# Side-chain requirements for a minibinder against CsgE

An exposed β-strand edge beside a tyrosine-rich helix poses a double chemical problem: a binder must satisfy polar backbone groups while also covering aromatic surface. Here that site belongs to CsgE, a component of the curli assembly and transport system, and the binder has 92 residues. All structures and effects on binding below are computational predictions, not measurements.

Target sequence: MGKDFYDLYYYRYNDNKINARKIVTISEEFSFARNTKIIISIDNEVIYEFLAKPDEEFLKNVADESVYATYLYLKNLEKQSKYFTQY

Starting binder: GNYRMVIEQRFLLNANGKEDQPMDIIVTFRAEELPAPVKAYAKVTKDKNGKYIADGSVDAKNLSEKKAKKIKKMFLEILKEKLGDKATIKIN

This is the structural model for those sequences.
Amino acid sequence: MGKDFYDLYYYRYNDNKINARKIVTISEEFSFARNTKIIISIDNEVIYEFLAKPDEEFLKNVADESVYATYLYLKNLEKQSKYFTQY
Amino acid sequence: GNYRMVIEQRFLLNANGKEDQPMDIIVTFRAEELPAPVKAYAKVTKDKNGKYIADGSVDAKNLSEKKAKKIKKMFLEILKEKLGDKATIKIN
């Protein structure tokens, strides 16, 4: 398997140069089942999830999608923070 | 026995990309032979050459010596899979 989804996600996020001080959790459950579900969460909230495939093109695509979902989540938090601080 | 493992990789997002961020790896082991889930933890950093260094431990206080060795072996295998065979790994 070599490097896994973490490496794809981490380097893609850093390429977008979005500064965030949030802890990301990437979790997977491993059992006798063939398919591994990968879950990306921030603040105990799931922001993206998918069923892993041993397919490089698929993993690159979901890494792109998950980084974009992270961006949208963080941008929404920034918008909420500005709204509440104006009061 | 039949072991199930949940592997969590936790890290801080850094937009600059200049500094290697520390990463935590947490594995929760569940099996019928275990009365309760067992957690293992590793703090992962990189040396100046980009090689991973992992300093980990398994919460084995309620485990027999045999089961503790078994879980430590599985945890080491998970860390090698995630970090590569050239990583420096210490499990206490």

Initially, the binder's first strand pairs with the target segment from Lys22 to Phe30. Each mutant is compared with the parent, the best design so far. Residues belong to the binder unless labelled as target or CsgE.

## p.Met5Leu and p.Ile7Ala

Met5 and Ile7 rest against target Phe30 and Glu28, respectively, and pair with their backbones. Replacing both is predicted to weaken binding. The pairing survives, but Ala7 packs against target Phe30 instead, and Lys82 loses its salt bridge to target Asp4. The smaller side chain or the lost bridge may be responsible.

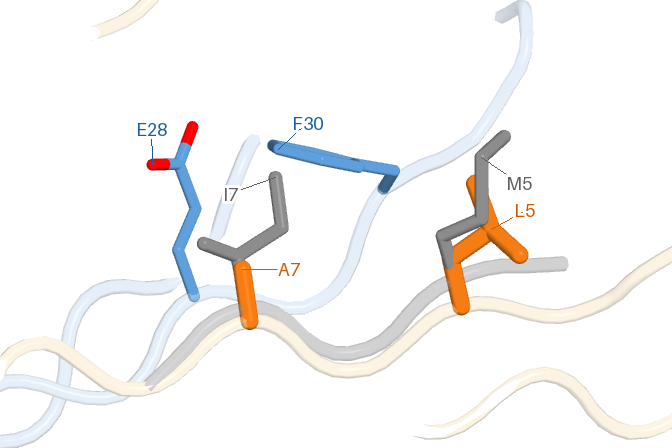
p.Ile7Ala and p.Met5Leu near CsgE Glu28 and Phe30, with old side chains gray, new ones orange and target residues blue. These views use one predicted model apiece and draw its polar contacts as dashes; some don't hold up in repeat predictions, and the text doesn't count them.

## p.Arg4Asp and p.Lys18Pro

Both positions lie in loops, where Arg4 forms a salt bridge with target Glu29 and Lys18 has no lasting contact. The mutant is predicted to strengthen binding and becomes the parent. Asp4 meets target Ser31 and Pro18 lies against target Tyr10, although Ile7 stops packing against target Glu28. The new contacts may outweigh the salt bridge, since exposed ion pairs often contribute little.

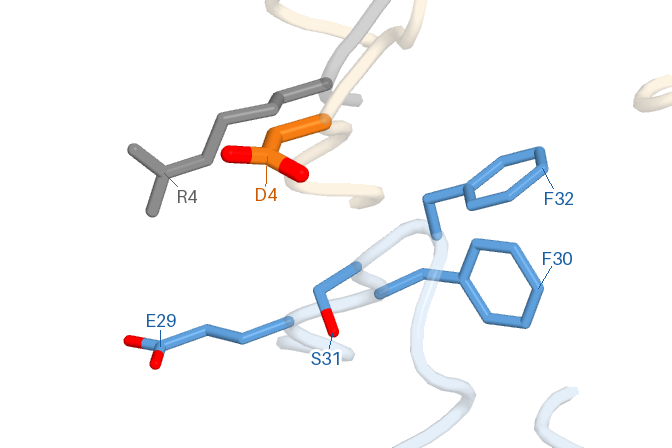
p.Arg4Asp beside CsgE Glu29, Phe30, Ser31 and Phe32.

## p.Gly1Ser and p.Leu12Pro

Gly1 makes no persistent contact, while Leu12, ending the first strand, leans on target Arg21 and Lys22. The calculation favors this pair, which is carried forward. Ser1 stays free and Pro12 only grazes target Lys22 and Ile23, so contacts do not explain the gain. Proline might hold the backbone in a suitable shape.

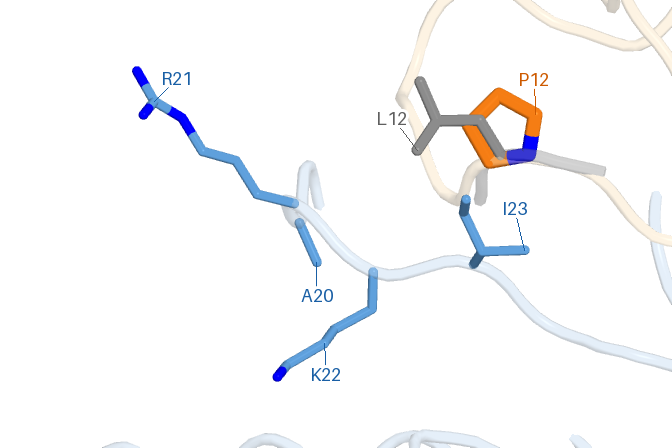
p.Leu12Pro with CsgE Ala20 through Ile23.

## p.Leu13Pro, p.Glu33Asp and p.Val44Ile

Loop residue Leu13 touches target Tyr13, Lys22 and Val24 and hydrogen-bonds to the target Lys22 backbone; Glu33 and Val44 are off the interface. The predicted effect is negative. Pro13 contacts target Arg21 and Lys22 without that hydrogen bond, which proline's nitrogen cannot donate. A new backbone bond from Asn14 to target Ala20 apparently fails to offset the lost bonding and hydrophobic packing.

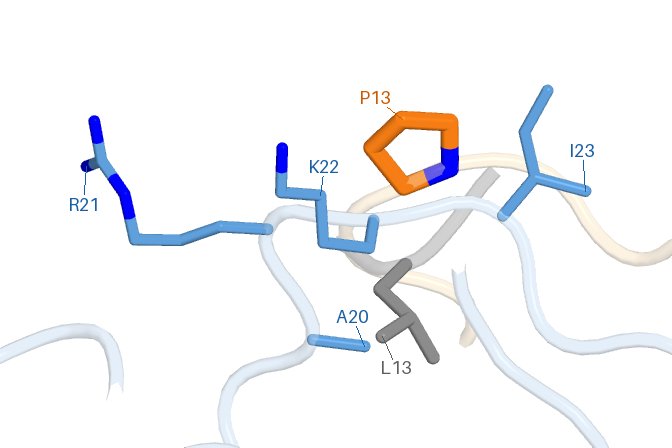
p.Leu13Pro near CsgE Ala20 through Ile23, with the parent superposed on the new pose.

## p.Phe11Ile and p.Leu13Lys

Strand residue Phe11 sits among target Tyr6, Tyr9, Tyr10, Val24 and Ile26, and Leu13 covers neighboring target Tyr13. This mutant is predicted to be deleterious. Ile11 retains most contacts, exchanging target Ile26 for Tyr13, but Lys13 moves to target Arg21, Lys22 and Ile23 and loses its backbone bond. A charged side chain probably suits leucine's hydrophobic site poorly.

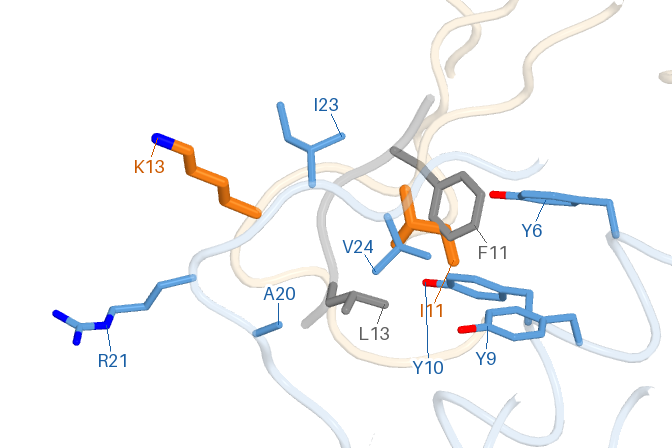
p.Phe11Ile and p.Leu13Lys with CsgE Tyr6, Tyr9, Tyr10, Arg21, Ile23 and Val24.

## p.Asp4Arg, p.Met5Leu and p.Gln21Asn

Asp4 contacts target Ser31 and hydrogen-bonds to the target Phe32 backbone, Met5 lies on target Phe30, and Gln21 hydrogen-bonds to target Tyr10. The combination is disfavored by the calculation. Arg4 regains the bridge to target Glu29, but Leu5 keeps only backbone pairing and the shorter Asn21 disengages. Lost contacts at any of these positions could matter.

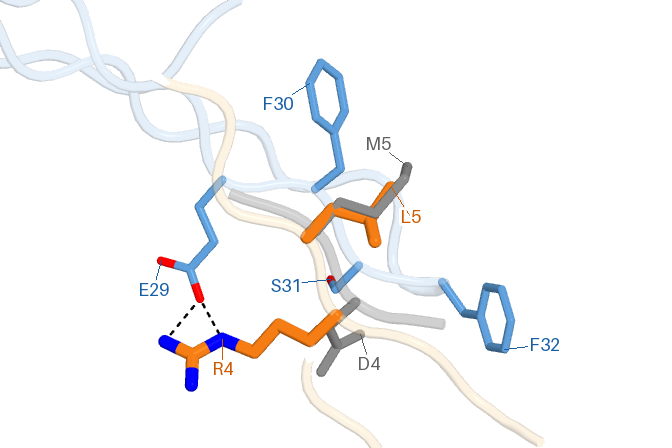
p.Met5Leu and p.Asp4Arg alongside CsgE Glu29 through Phe32.

## p.Ala15Asn and p.Pro18Glu

In the loop after the first strand, Ala15 brushes target Asn14, Ile18 and Asn19, and Pro18 meets target Tyr10. The mutations are predicted to be neutral, so the parent stays. Asn15 reaches target Tyr13 and Lys17 and hydrogen-bonds to the target Ile18 backbone, while Glu18 loses contact. These changes may cancel, or each may be minor.

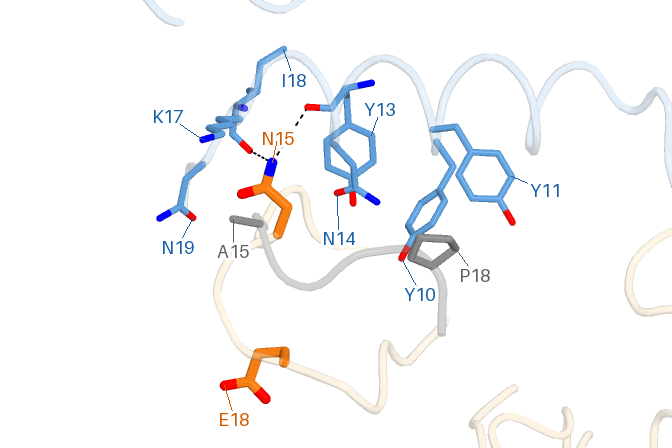
p.Ala15Asn and p.Pro18Glu near CsgE Tyr10, Tyr13, Lys17 and Ile18.

## p.Phe11Trp, p.Asn14Thr and p.Pro18His

Phe11 occupies the target's tyrosine cluster, Asn14 skims target Tyr13 and nearby residues, and Pro18 rests on target Tyr10. Binding is predicted to weaken greatly. Thr14 detaches, His18 scarcely reaches the target, and the pose shifts: Trp11 pairs with target Ile26 instead of Val24, Gln9 with target Glu28, and Ile7 with target Phe30. The indole may be too bulky, pushing the strand two residues out of register.

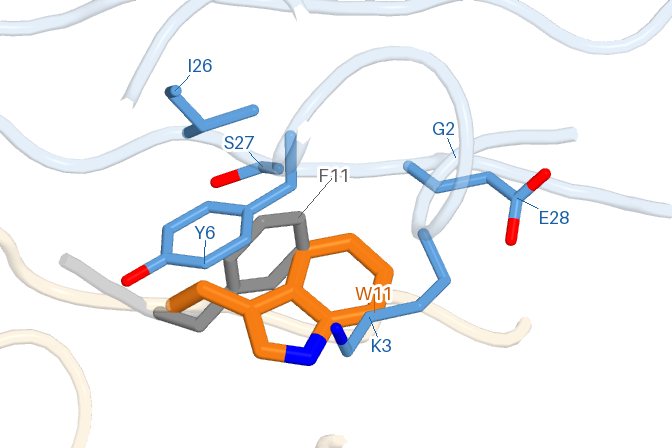
p.Phe11Trp with CsgE Gly2, Lys3, Tyr6, Ile26 and Glu28, the parent overlaid on the new pose.

## p.Arg10Gln and p.Leu13Glu

Strand residue Arg10 lies across target Ile23 and Thr25, hydrogen-bonding to the latter, while Leu13 covers target Tyr13 and Val24. The predicted effect is strongly negative. Gln10 preserves arginine's contacts, whereas Glu13 turns to target Arg21 and Lys22 and loses its backbone bond. Phe11 also slips from target Ile26. The cost of burying a carboxylate makes position 13 the likelier cause.

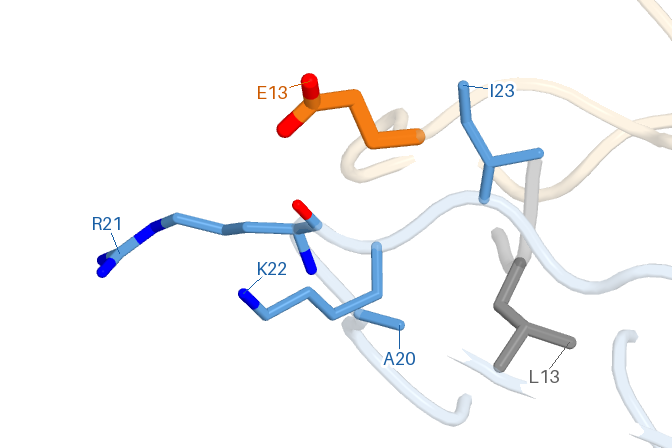
p.Leu13Glu beside CsgE Ala20 through Ile23, with the parent superposed on the new pose.

## p.Asn2Leu and p.Pro18Asp

Loop residues Asn2 and Pro18 touch target Phe32 and Tyr10, respectively. Predicted binding is essentially unchanged, and the parent is retained. Leu2 keeps the same partner, while Asp18 has none. This suggests that proline's contact is dispensable, although leucine could be compensating.

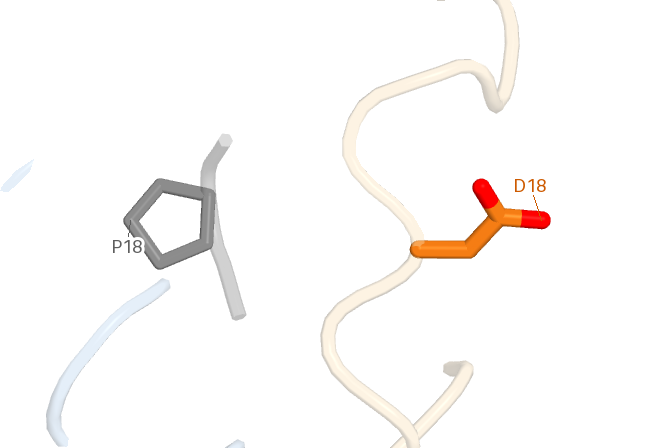
p.Pro18Asp with the parent overlaid on the new pose and no target residue near enough to draw.

## p.Glu8His and p.Gly17Phe

Glu8, on the first strand, contacts target Thr25, and the Gly17 backbone hydrogen-bonds to target Tyr10. The mutant is predicted to be neutral and is not adopted. His8 adds a hydrogen bond to target Ser27, which may merely replace one to water. Phe17 keeps the backbone interaction, but its ring finds no target surface.

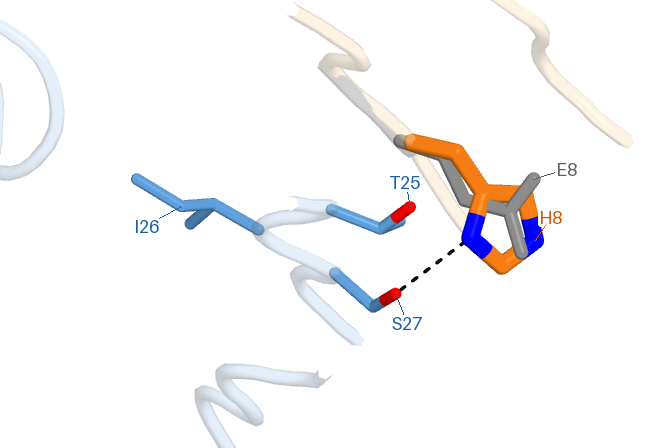
p.Glu8His next to CsgE Thr25, Ile26 and Ser27.

## p.Pro18Glu, p.Asn49Asp and p.Lys82Gln

Pro18 meets target Tyr10, Asn49 lies outside the interface, and helix residue Lys82 forms salt bridges with target Asp4 and Glu28. The calculation disfavors this mutant. The Glu18 backbone bonds to target Tyr10, but Gln82 only brushes the target, and Arg10 loses its hydrogen bond to target Thr25. Since Glu18 appeared in a neutral mutant, removing the positive charge beside these acids is the likelier cause.

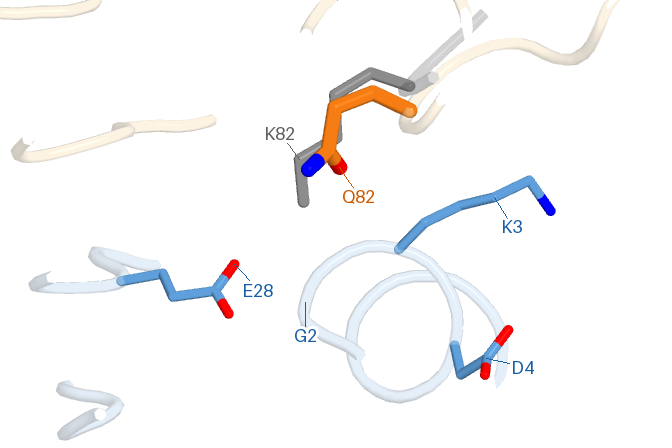
p.Lys82Gln near CsgE Gly2, Lys3, Asp4 and Glu28.

## p.Asp4Arg and p.Pro18Glu

Asp4 engages target Ser31 and the target Phe32 backbone, and Pro18 touches target Tyr10. Together these mutations are predicted to be deleterious. Arg4 merely grazes target Phe30, forming no salt bridge, and Glu18 is unengaged. The earlier tolerance of acids at position 18 points toward the loss of Asp4.

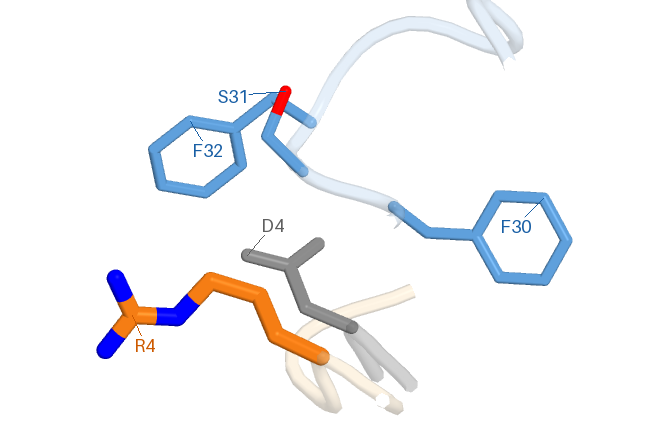
p.Asp4Arg with CsgE Phe30, Ser31 and Phe32.

## p.Asp4Arg and p.Pro18Lys

Asp4, beside target Ser31 and Phe32, again becomes arginine, while Pro18, on target Tyr10, takes a positive charge. The predicted effect is negative. Arg4 makes only glancing contact with target Phe30 and Ser31, and Lys18 has no stable partner. A loss with either charge at position 18 further implicates position 4, where arginine cannot replace aspartate as a hydrogen-bond acceptor.

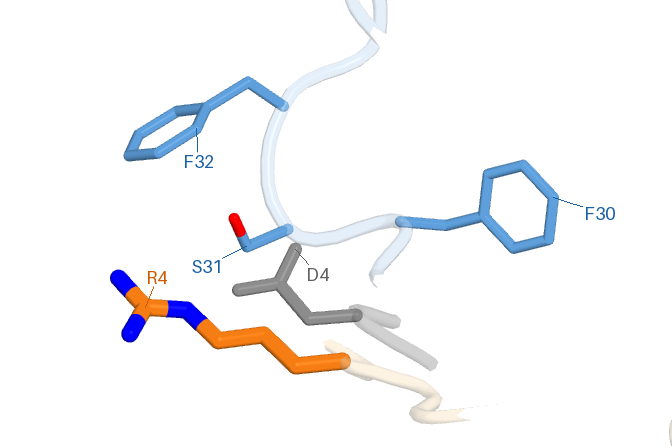
p.Asp4Arg beside the CsgE segment from Phe30 to Phe32.

## p.Phe11Leu and p.Pro12Ala

Phe11 contacts target Tyr6, Tyr9, Tyr10, Val24 and Ile26, while Pro12 lightly touches target Lys22 and Ile23. The calculation strongly disfavors the pair. Leu11 keeps its backbone pairing but packs only against target Tyr6, Ala12 skims target Lys22, and Asp4 and Arg10 lose hydrogen bonds. A smaller side chain combined with a more flexible backbone may loosen the strand.

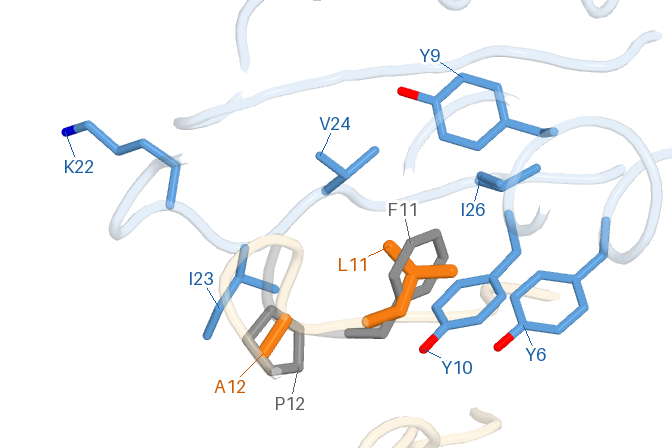
p.Phe11Leu and p.Pro12Ala among CsgE Tyr6, Tyr9, Tyr10, Lys22 and Val24.

## p.Phe11Leu and p.Met23Arg

Phe11 in the tyrosine cluster now changes together with Met23, which touches target Tyr6 from the second strand. The predicted effect is neutral, leaving the parent in place. Leu11 reaches target Tyr6, Tyr9, Tyr10 and Tyr13, and Arg23 keeps methionine's contact while adding a salt bridge to target Asp7. Leucine can therefore be accommodated, perhaps because Pro12 remains or because the bridge compensates.

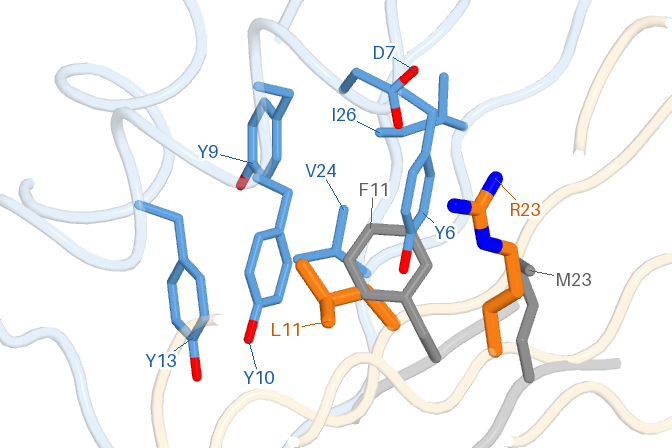
p.Phe11Leu and p.Met23Arg with CsgE Tyr6, Asp7, Tyr9, Tyr10 and Tyr13.

## p.Tyr3Glu, p.Arg30Pro and p.Pro35Lys

None of these loop residues contacts the target consistently. The mutant is predicted to be beneficial and becomes the parent. The new residues also stay off the interface, but Asp4 trades its bond to target Phe32 for a salt bridge with target Arg34 and packing against target Phe30, while nearing the like-charged target Glu29. The benefit is presumably indirect, through loop shape or charge, and cannot be assigned to one mutation.

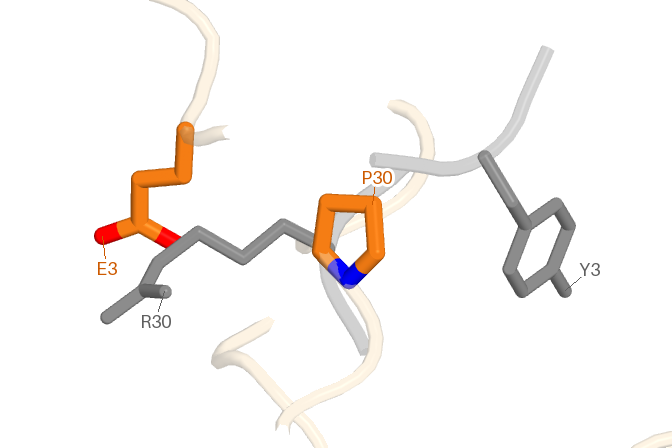
p.Tyr3Glu and p.Arg30Pro with the parent superposed on the new pose and no target residue within drawing range.

## p.Val6His, p.Leu13Asp and p.Asn14Leu

Strand residue Val6 rests on target Glu29. Leu13 covers target Tyr13 and Val24 and pairs with the backbones of target Ala20 and Lys22, while Asn14 makes faint contacts nearby. The mutant is predicted to be highly deleterious. It cannot be placed reliably on the target, so its contacts are unknown. A charge at position 13 is a plausible cause, consistent with the lysine and glutamate mutants.

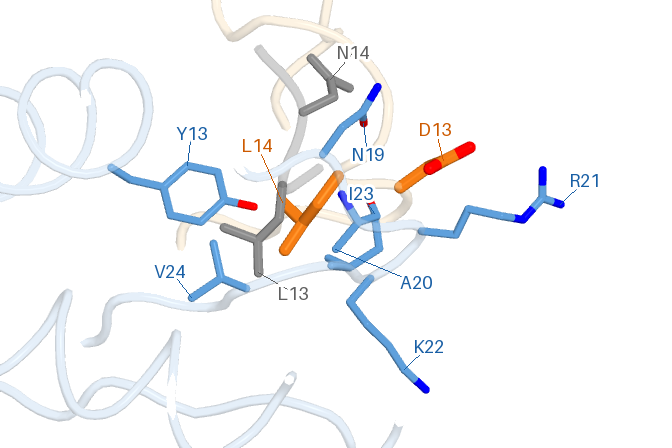
p.Leu13Asp and p.Asn14Leu laid onto the parent's pose, with CsgE Tyr13 and Asn19 through Val24.

## The resulting design and the preferences of CsgE

Best design overall: SNEDMVIEQRFPLNANGPEDQPMDIIVTFPAEELKAPVKAYAKVTKDKNGKYIADGSVDAKNLSEKKAKKIKKMFLEILKEKLGDKATIKIN

This design carries p.Gly1Ser, p.Tyr3Glu, p.Arg4Asp, p.Leu12Pro, p.Lys18Pro, p.Arg30Pro and p.Pro35Lys. The calculation favors it by a wide margin over the starting binder and models its interface with confidence.

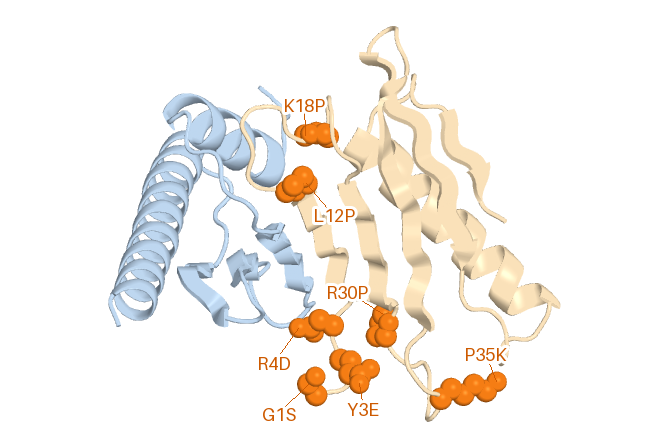
The final complex, with CsgE pale blue, the binder pale orange and side chains that differ from the start as orange spheres.

The predictions favor a strand held in register, with Met5, Ile7, Gln9, Phe11 and Leu13 pairing with the backbones of target Phe30, Glu28, Ile26, Val24 and Lys22, respectively. Phenylalanine at position 11 and leucine at position 13 supply hydrophobic packing against the tyrosine-rich helix, supported by Met23. Leucine at position 11 is tolerated in only one of the two settings tried. Proline at position 12 appears helpful, possibly through rigidity. Around this core, the calculation prefers aspartate at position 4, near target Ser31 and Arg34, and a positive side chain at position 82, facing target Asp4 and Glu28. Positions 2, 8, 15, 17 and 18 seem more permissive.

The predictions argue against charge or proline at position 13, tryptophan at position 11, arginine at position 4, neutralizing Lys82, and combining Leu5 with Ala7. Because every mutant carries several mutations, these single-position preferences remain inferences.